# Reshaping a nanobody interface on the ribosomal silencing factor RsfS

## The site and the starting binder

The target is bacterial RsfS, a protein that binds the large ribosomal subunit and keeps it from joining the small one. The binder is a nanobody, a single antibody domain that reaches its target mainly through three loops, CDR1 to CDR3. Residues are numbered sequentially along each chain shown, not by an antibody scheme.

Target: MNIDKLAQAIEVLTDMKARDGKIIEVGPYCSYADYFVVVSATSTVHAQAMSSALRSLANGSANPEGYNTGQWILNDLGDIVVHIFLQETRSYYQFDKLWSHAPTVAIDFTPGQHQDIHKQVLSM

Starting binder: EVQLVESGGGLVQTGDSLRLSCAASGSISRILFMAWFRQAPGKQRELVARVFDNGATNYADFAKVRFTISRDTAKQTVYLQMSSLRPEDTAVYYCAVPSMMNIYWGQGTQVTVSS

The site poses a mixed chemical problem. Much of it is greasy and aromatic: Tyr29, Tyr32, Phe36, Trp72, Leu74, Tyr93, Leu98 and Trp99 of the target all lie within it. Threaded between them are polar groups that need partners, including Glu65, Ser31 and the exposed backbone near Pro28 and Leu98. A binder has to cover the first kind of surface without leaving the second unsatisfied.

In the starting model, CDR1 and CDR3 supply most of the greasy contacts, while Arg30 of the binder forms a salt bridge with Glu65. CDR2 lies over target residues 28 to 32 and reaches His101. Structures and binding effects alike are computed, not measured, and either may be mistaken.

## CDR1 and its neighbouring loops

Step 1 combines Leu32His in CDR1 with Asp53Trp in CDR2. Leu32 packs against Phe36 and Trp99 of the target; Asp53 hydrogen-bonds to Ser31 and Tyr32 and also packs on Tyr32. Where Leu32His and Asp53Trp are made, this binder's affinity is predicted to slip sharply, so the starting binder remains the working design. The model gives no trustworthy placement for either new side chain. Histidine is more polar than leucine and probably suits the greasy contact less well, but the pair cannot be separated.

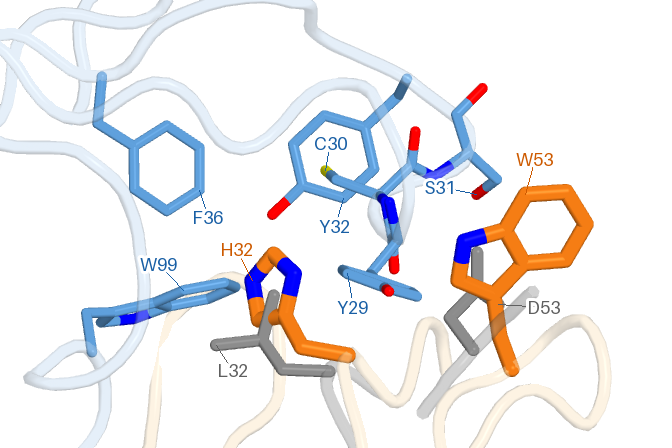
Leu32His and Asp53Trp near target residues Tyr29, Cys30, Ser31, Tyr32, Phe36 and Trp99, with old side chains gray, new ones orange and the target blue. In every panel, a dashed line is a polar contact in that particular model; the text goes by what most predictions agree on, which may be fewer bonds.

Step 2 pairs Leu32Met with Pro98Arg in CDR3. Leu32 has the contacts just described, and Pro98 rests on Leu98 of the target. Should Leu32Met and Pro98Arg be made, recognition of the target is expected to deteriorate markedly; the working design stands. Again the modelled pose is too uncertain to read new contacts from. One plausible cost is the charge that arginine brings to a spot where proline meets a leucine, though Leu32Met may contribute too.

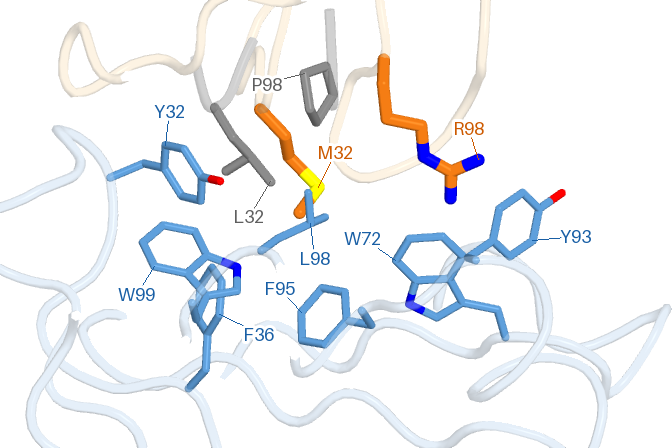
Leu32Met and Pro98Arg, drawn with target residues Tyr32, Phe36, Trp72, Tyr93, Phe95, Leu98 and Trp99.

## The tip of CDR2

Step 3 makes a single mutation, Phe52Tyr. Phe52 packs on Tyr29 and His101 of the target. The computed binding call for Phe52Tyr against the target is no real change, and the working design is kept. Tyr52 still packs on Tyr29 but trades His101 for Trp99. Both side chains are aromatic and similar in size, which probably explains the small effect.

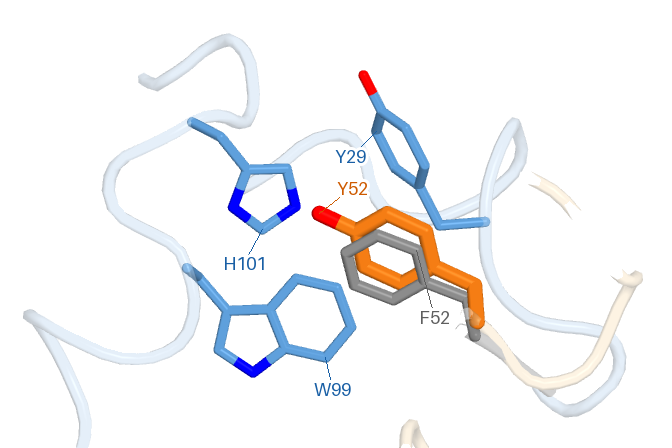
Phe52Tyr beside target residues Tyr29, Trp99 and His101.

Step 4 combines Phe52Gly with Asn54Phe. Phe52 packs on Tyr29 and His101, while the side chain of Asn54 hydrogen-bonds to the backbone of Pro28 and packs on Tyr29. Where Phe52Gly and Asn54Phe are made, this binder's affinity is predicted to climb steeply, and the double mutant becomes the working design. Gly52 makes only slight contact with Tyr29, while Phe54 packs on Cys30 and Ser31. Leu32 gains Cys30, Phe33 gains Trp99 and Phe37 gains Lys97; Asp53 loses its hydrogen bonds to Ser31 and its packing on Tyr32. The added nonpolar contact may outweigh the lost polar ones, but the two mutations share the credit.

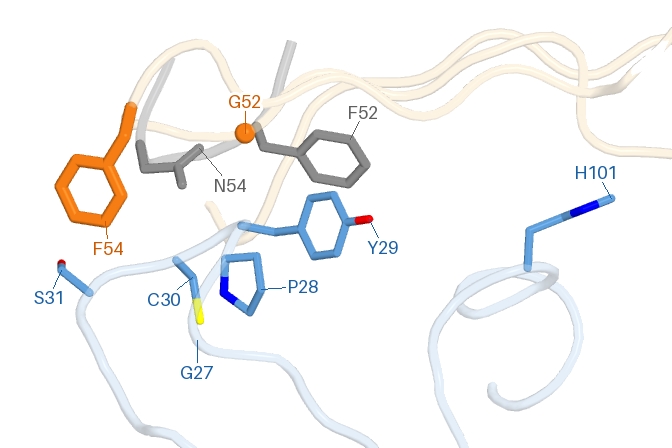
Asn54Phe and Phe52Gly against target residues Gly27, Pro28, Tyr29, Cys30, Ser31 and His101.

## Across CDR2 and CDR3

Step 5 pairs Gly52Lys with Met100Ile. Gly52 makes little contact; Met100, in CDR3, packs on Tyr32, Phe36, Leu74 and Val81 of the target. Should Gly52Lys and Met100Ile be made, recognition of the target is expected to deteriorate badly, and the working design is retained. Lys52 does find partners, with its side chain hydrogen-bonding to the backbone of Pro28 and packing on Tyr29. Ile100 keeps Tyr32 and Leu74 but loses Phe36 and Val81. Trp105 gains contacts with Tyr93 and Gln94, while Phe37 and Arg45 lose Lys97 and Leu47 loses Ser100. Isoleucine's shorter reach may be part of the cost, but neither mutation is isolated.

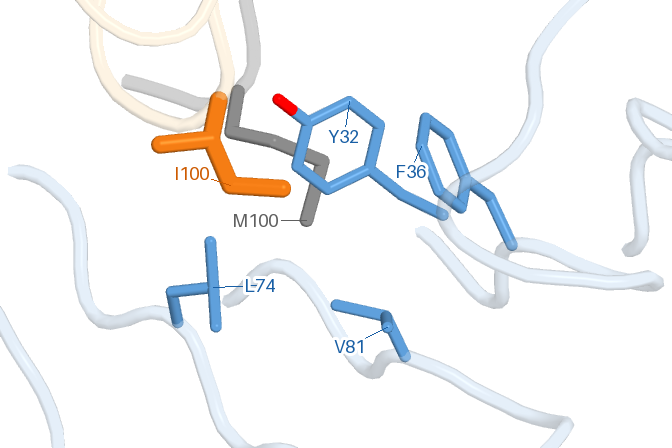
Met100Ile among target residues Tyr32, Phe36, Leu74 and Val81.

Step 6 combines Ala56Val in CDR2 with Ile103Val in CDR3. Ala56 packs on Pro28 and Tyr29 of the target; Ile103 packs on Trp72, Tyr93, Phe95 and Leu98. The computed binding call for Ala56Val and Ile103Val against the target is a clear gain, and both enter the working design. Val56 keeps its two contacts, Val103 gives up only Phe95, and Phe54 adds Tyr29. Valine offers more nonpolar surface than alanine beside Pro28 and Tyr29, which may help, though the pair is tested only together.

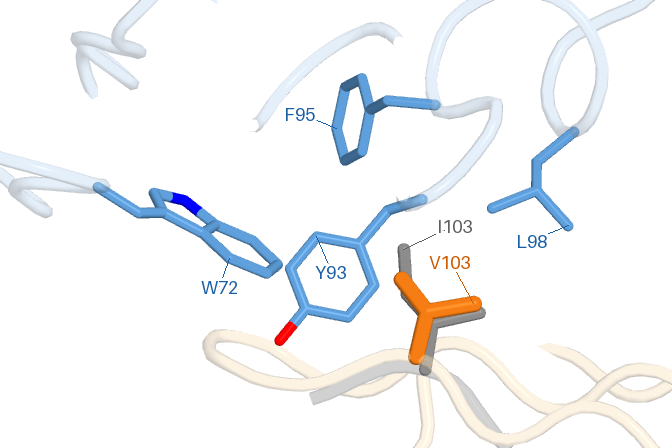
Ile103Val with target residues Trp72, Tyr93, Phe95 and Leu98.

## Position 52 beside Phe54

Step 7 makes Gly52Tyr and Thr57Ile. Gly52 barely meets Tyr29 of the target, and Thr57 has no lasting contact with it. Where Gly52Tyr and Thr57Ile are made, this binder's affinity is predicted to slip heavily, leaving the working design as it is. The complex cannot be modelled with confidence, so the contacts offer no explanation, and the pair alone does not show which mutation matters.

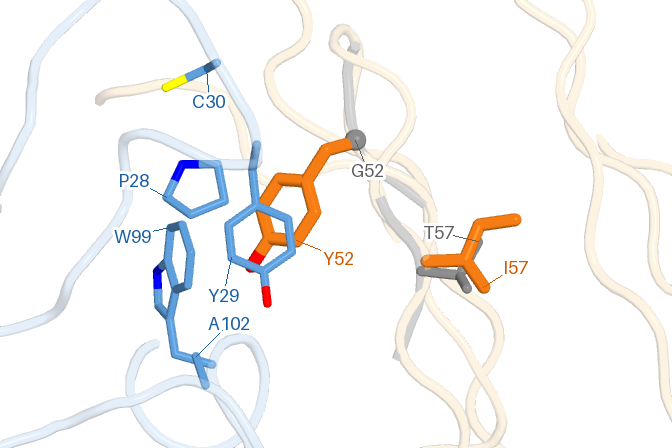
Gly52Tyr and Thr57Ile laid onto the earlier design's pose, with target residues Pro28, Tyr29, Cys30, Trp99 and Ala102.

Step 8 makes Gly52Tyr alone, again replacing a residue with little more than a touch on Tyr29. Should Gly52Tyr be made, recognition of the target is expected to deteriorate greatly; the working design does not move. Tyr52 packs on Tyr29 and Trp99, Asp53 gains a hydrogen bond to Ser31, and Asn58 gains one to His101. In exchange, Arg50 loses its packing on Tyr29 and Trp99, and Leu47 loses Ser100. The likely problem is size: the large ring takes up the same target residues that Arg50 was using.

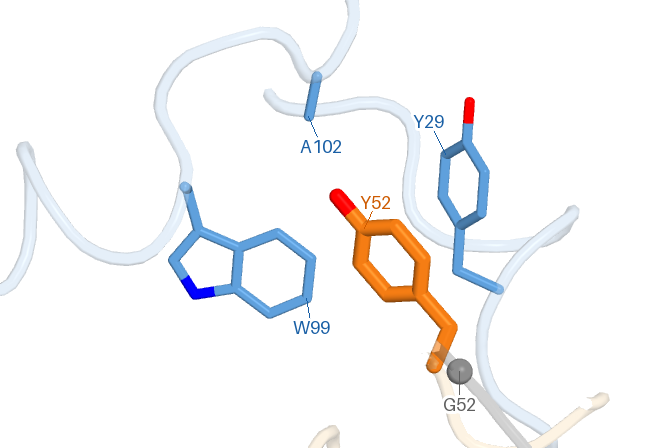
Gly52Tyr near target residues Tyr29, Trp99 and Ala102.

Step 9 joins Gly52Tyr to Asp53Asn. Gly52 contributes little, while Asp53 shares a backbone-to-backbone hydrogen bond with Tyr29 of the target. The computed binding call for Gly52Tyr and Asp53Asn against the target is a large loss, and the working design carries on unchanged. Tyr52 takes up Tyr29 and Trp99 as before, Arg50 and Leu47 lose the same contacts, and Arg50 gains a hydrogen bond to Ser100. Asn53 now only grazes Tyr32, its backbone bond gone. Since Gly52Tyr is costly alone, it probably accounts for much of this result; the part played by Asp53Asn stays open.

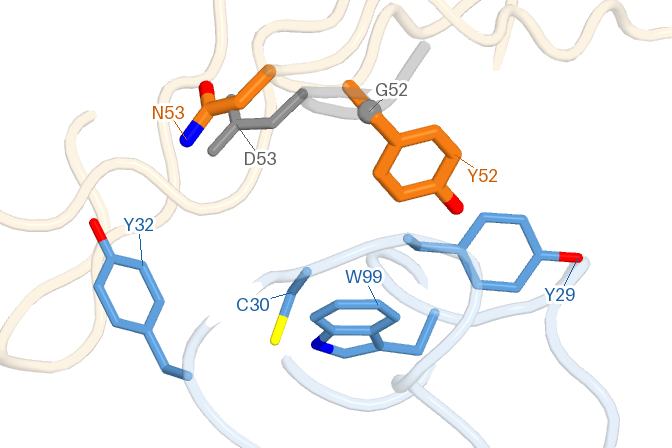
Gly52Tyr and Asp53Asn with target residues Tyr29, Cys30, Tyr32 and Trp99.

## Residues 53 and 54 and their partners

Step 10 combines Asp53Met with Val103Asp. Asp53 holds the backbone hydrogen bond with Tyr29; Val103 packs on Trp72, Tyr93 and Leu98 of the target. Where Asp53Met and Val103Asp are made, this binder's affinity is predicted to slip far, so neither is adopted. No reliable pose emerges. A negative charge placed among nonpolar and aromatic side chains is a probable cost, but Asp53Met is not excluded as a cause.

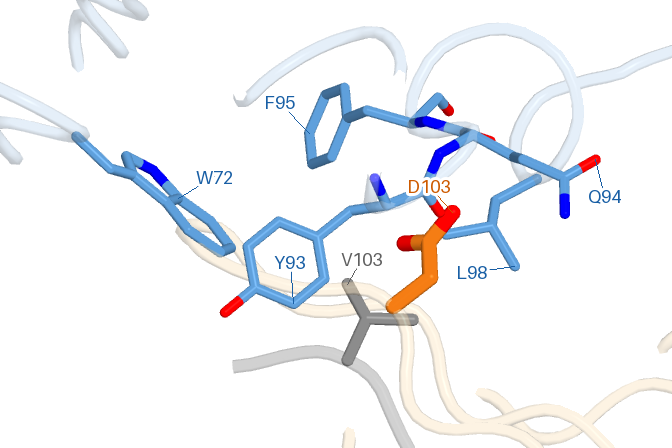
Val103Asp laid onto the earlier design's pose, with target residues Trp72, Tyr93, Gln94, Phe95 and Leu98.

Step 11 makes Phe54Asn, restoring the starting residue at this position. Phe54 packs on Tyr29, Cys30 and Ser31 of the target. Should Phe54Asn be made, recognition of the target is expected to deteriorate clearly, though less than in the steps with large losses; Phe54 stays in the working design. The side chain of Asn54 hydrogen-bonds to the backbone of Pro28, and Asp53 gains contacts with Cys30 and Ser31. Arg50 loses Trp99 and the backbone of Ser100, and Leu47 loses Ser100. The new polar contacts apparently do not make up for the lost aromatic surface.

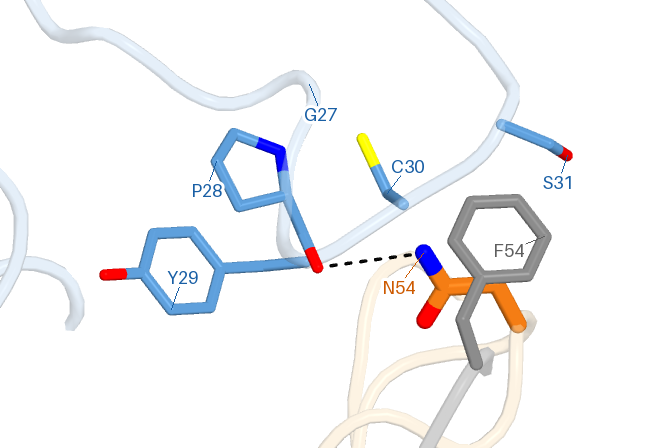
Phe54Asn beside target residues Gly27, Pro28, Tyr29, Cys30 and Ser31.

Step 12 pairs Phe33Tyr in CDR1 with Phe54Gly. Phe33 packs on Leu98 and Trp99 of the target, and Phe54 on Tyr29, Cys30 and Ser31. The computed binding call for Phe33Tyr and Phe54Gly against the target is a large loss, and the working design remains in place. Tyr33 keeps both packing contacts, and its side chain adds a hydrogen bond to the backbone of Leu98. Gly54 touches nothing lasting. Asp53 gains Ser31, but Leu47 loses Ser100, Arg50 loses Trp99 and Met100 loses Phe36. Loss of the ring at position 54 is a likely contributor, without clearing Phe33Tyr.

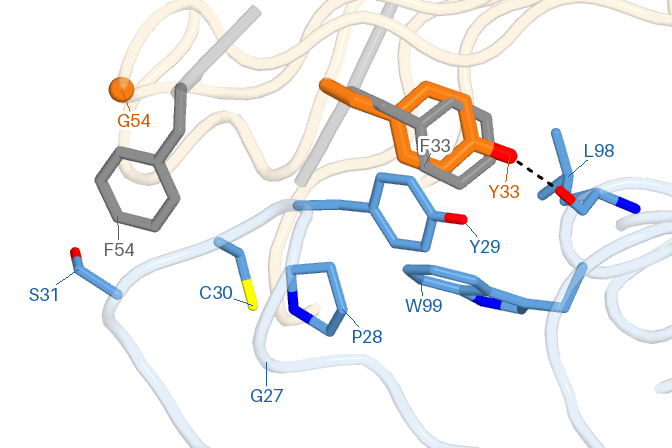
Phe33Tyr and Phe54Gly with target residues Gly27, Pro28, Tyr29, Cys30, Ser31, Leu98 and Trp99.

Step 13 makes Asp53Asn alone. Asp53 shares its backbone hydrogen bond with Tyr29 of the target. Where Asp53Asn is made, this binder's affinity is predicted to climb clearly, and Asn53 joins the working design. The backbone bond persists and no other contact changes, so the contacts do not explain the gain. The mutation removes a negative charge while keeping a similar size, and that may be what matters.

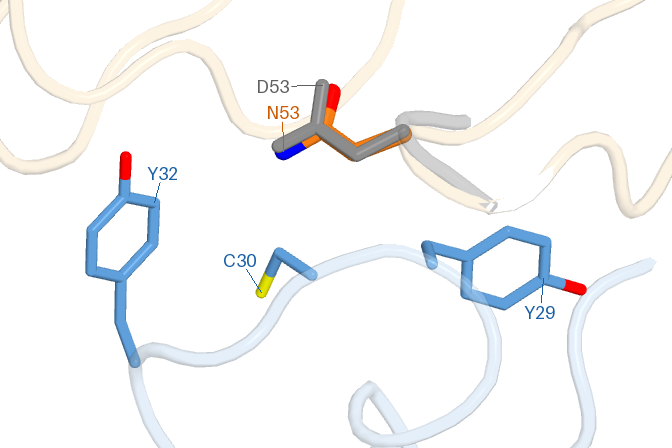
Asp53Asn near target residues Tyr29, Cys30 and Tyr32.

## CDR1 and the base of CDR2

Step 14 combines Leu32Gln with Asn53Asp. Leu32 now packs on Cys30, Tyr32, Phe36 and Trp99 of the target, and Asn53 keeps the backbone bond with Tyr29. Should Leu32Gln and Asn53Asp be made, recognition of the target is expected to deteriorate severely, and the working design is held. Gln32 retains Phe36 and Trp99 and adds a hydrogen bond to Trp99, but loses Cys30 and Tyr32. Asp53 keeps its backbone bond and gains hydrogen bonds to Ser31, while Phe54 loses Tyr29. A polar side chain in a mostly nonpolar pocket is a probable cost, and the returning charge at 53 may add to it.

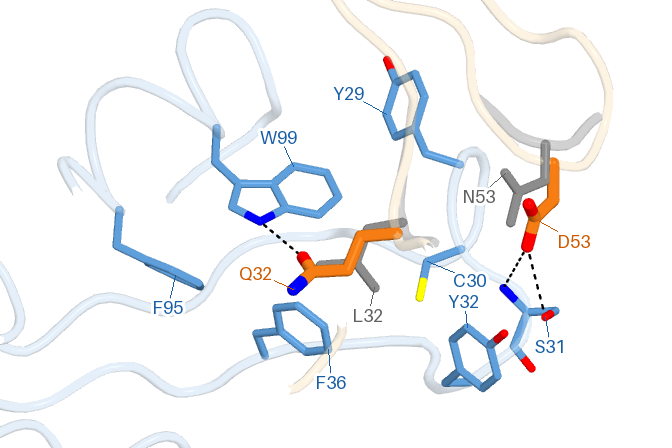
Leu32Gln and Asn53Asp among target residues Tyr29, Cys30, Ser31, Tyr32, Phe36, Phe95 and Trp99.

Step 15 makes Phe33Leu alone. Phe33 packs on Leu98 and Trp99 of the target. The computed binding call for Phe33Leu against the target is a large loss, and Phe33 is kept in the working design. Leu33 holds Trp99 but not Leu98. Arg50 gains a hydrogen bond to Tyr29, while Leu32 loses Trp99 and Leu47 loses His101. Leucine is smaller than phenylalanine and lacks its aromatic ring, so it probably covers this patch less fully.

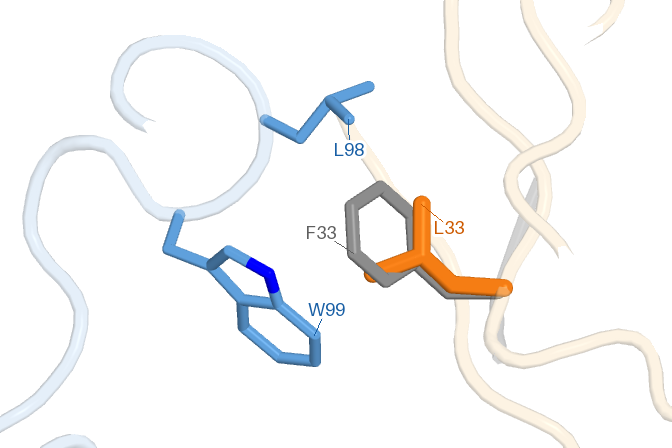
Phe33Leu against target residues Leu98 and Trp99.

Step 16 pairs Arg50Val with Asn58Arg. Arg50 packs on Tyr29 and Trp99 of the target, and its side chain hydrogen-bonds to the backbone of Leu98 and Ser100; Asn58 hydrogen-bonds to Tyr29 and packs on it. Where Arg50Val and Asn58Arg are made, this binder's affinity is predicted to slip drastically, and the working design is left intact. The model supports no firm pose. Valine's side chain cannot form the hydrogen bonds that arginine's does, a likely but unisolated part of the cost.

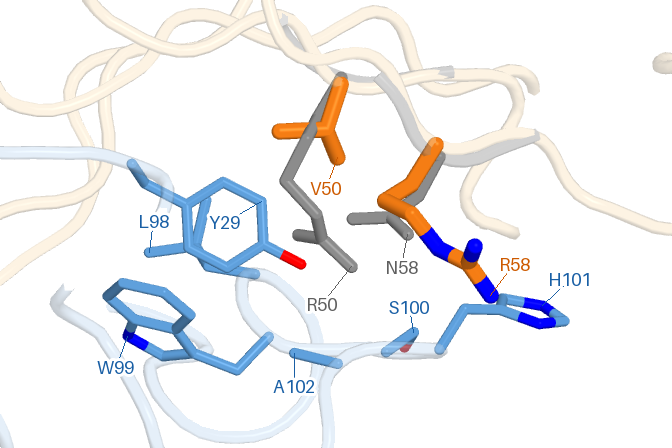
Arg50Val and Asn58Arg laid onto the earlier design's pose, with target residues Tyr29, Leu98, Trp99, Ser100, His101 and Ala102.

## The final interface and what the target wants

The best design overall is the one reached at Step 13. It differs from the starting binder by Phe52Gly, Asp53Asn, Asn54Phe, Ala56Val and Ile103Val, and its predicted advantage over that binder is large.

Final binder: EVQLVESGGGLVQTGDSLRLSCAASGSISRILFMAWFRQAPGKQRELVARVGNFGVTNYADFAKVRFTISRDTAKQTVYLQMSSLRPEDTAVYYCAVPSMMNVYWGQGTQVTVSS

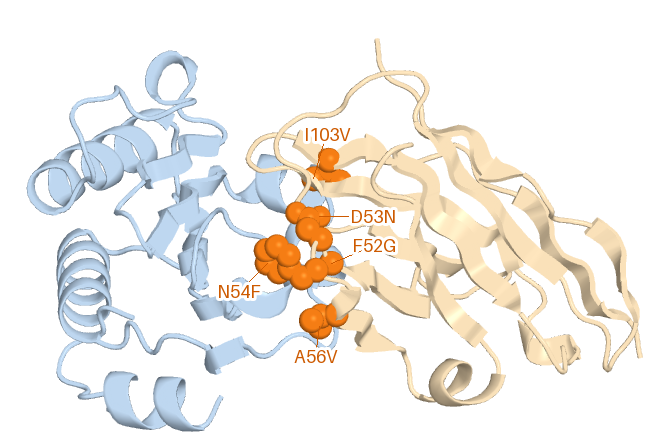
The whole final complex, with the target pale blue, the binder pale orange and the side chains that differ from the start shown as orange spheres.

The predictions favor a nonpolar core flanked by a few well-placed polar contacts. In CDR1, position 32 appears to want leucine: histidine, methionine and glutamine all accompany large losses, though always beside a second mutation. Position 33 wants phenylalanine over leucine, a comparison made in isolation; tyrosine there remains unresolved.

In CDR2, position 54 favors a large aromatic side chain over Tyr29, Cys30 and Ser31, and asparagine is clearly weaker there. With Phe54 present, position 52 should stay small, since tyrosine alone is costly. Position 53 favors neutral asparagine over aspartate, at least beside Gly52. Arg50 links Tyr29 and Trp99 to the backbone of Leu98 and Ser100, and looks worth keeping, though it is tested only together with Asn58. Valine at 56 is a reasonable choice, supported only as part of a pair.

In CDR3, Met100 and Val103 cover greasy surface. The predictions advise caution with a shorter side chain at 100 or a charge at 98 or 103, although each of those tests includes another mutation. The broader lesson is that extra contacts are not enough: several variants gain hydrogen bonds and are still predicted to bind less well, often as neighbouring residues lose their hold.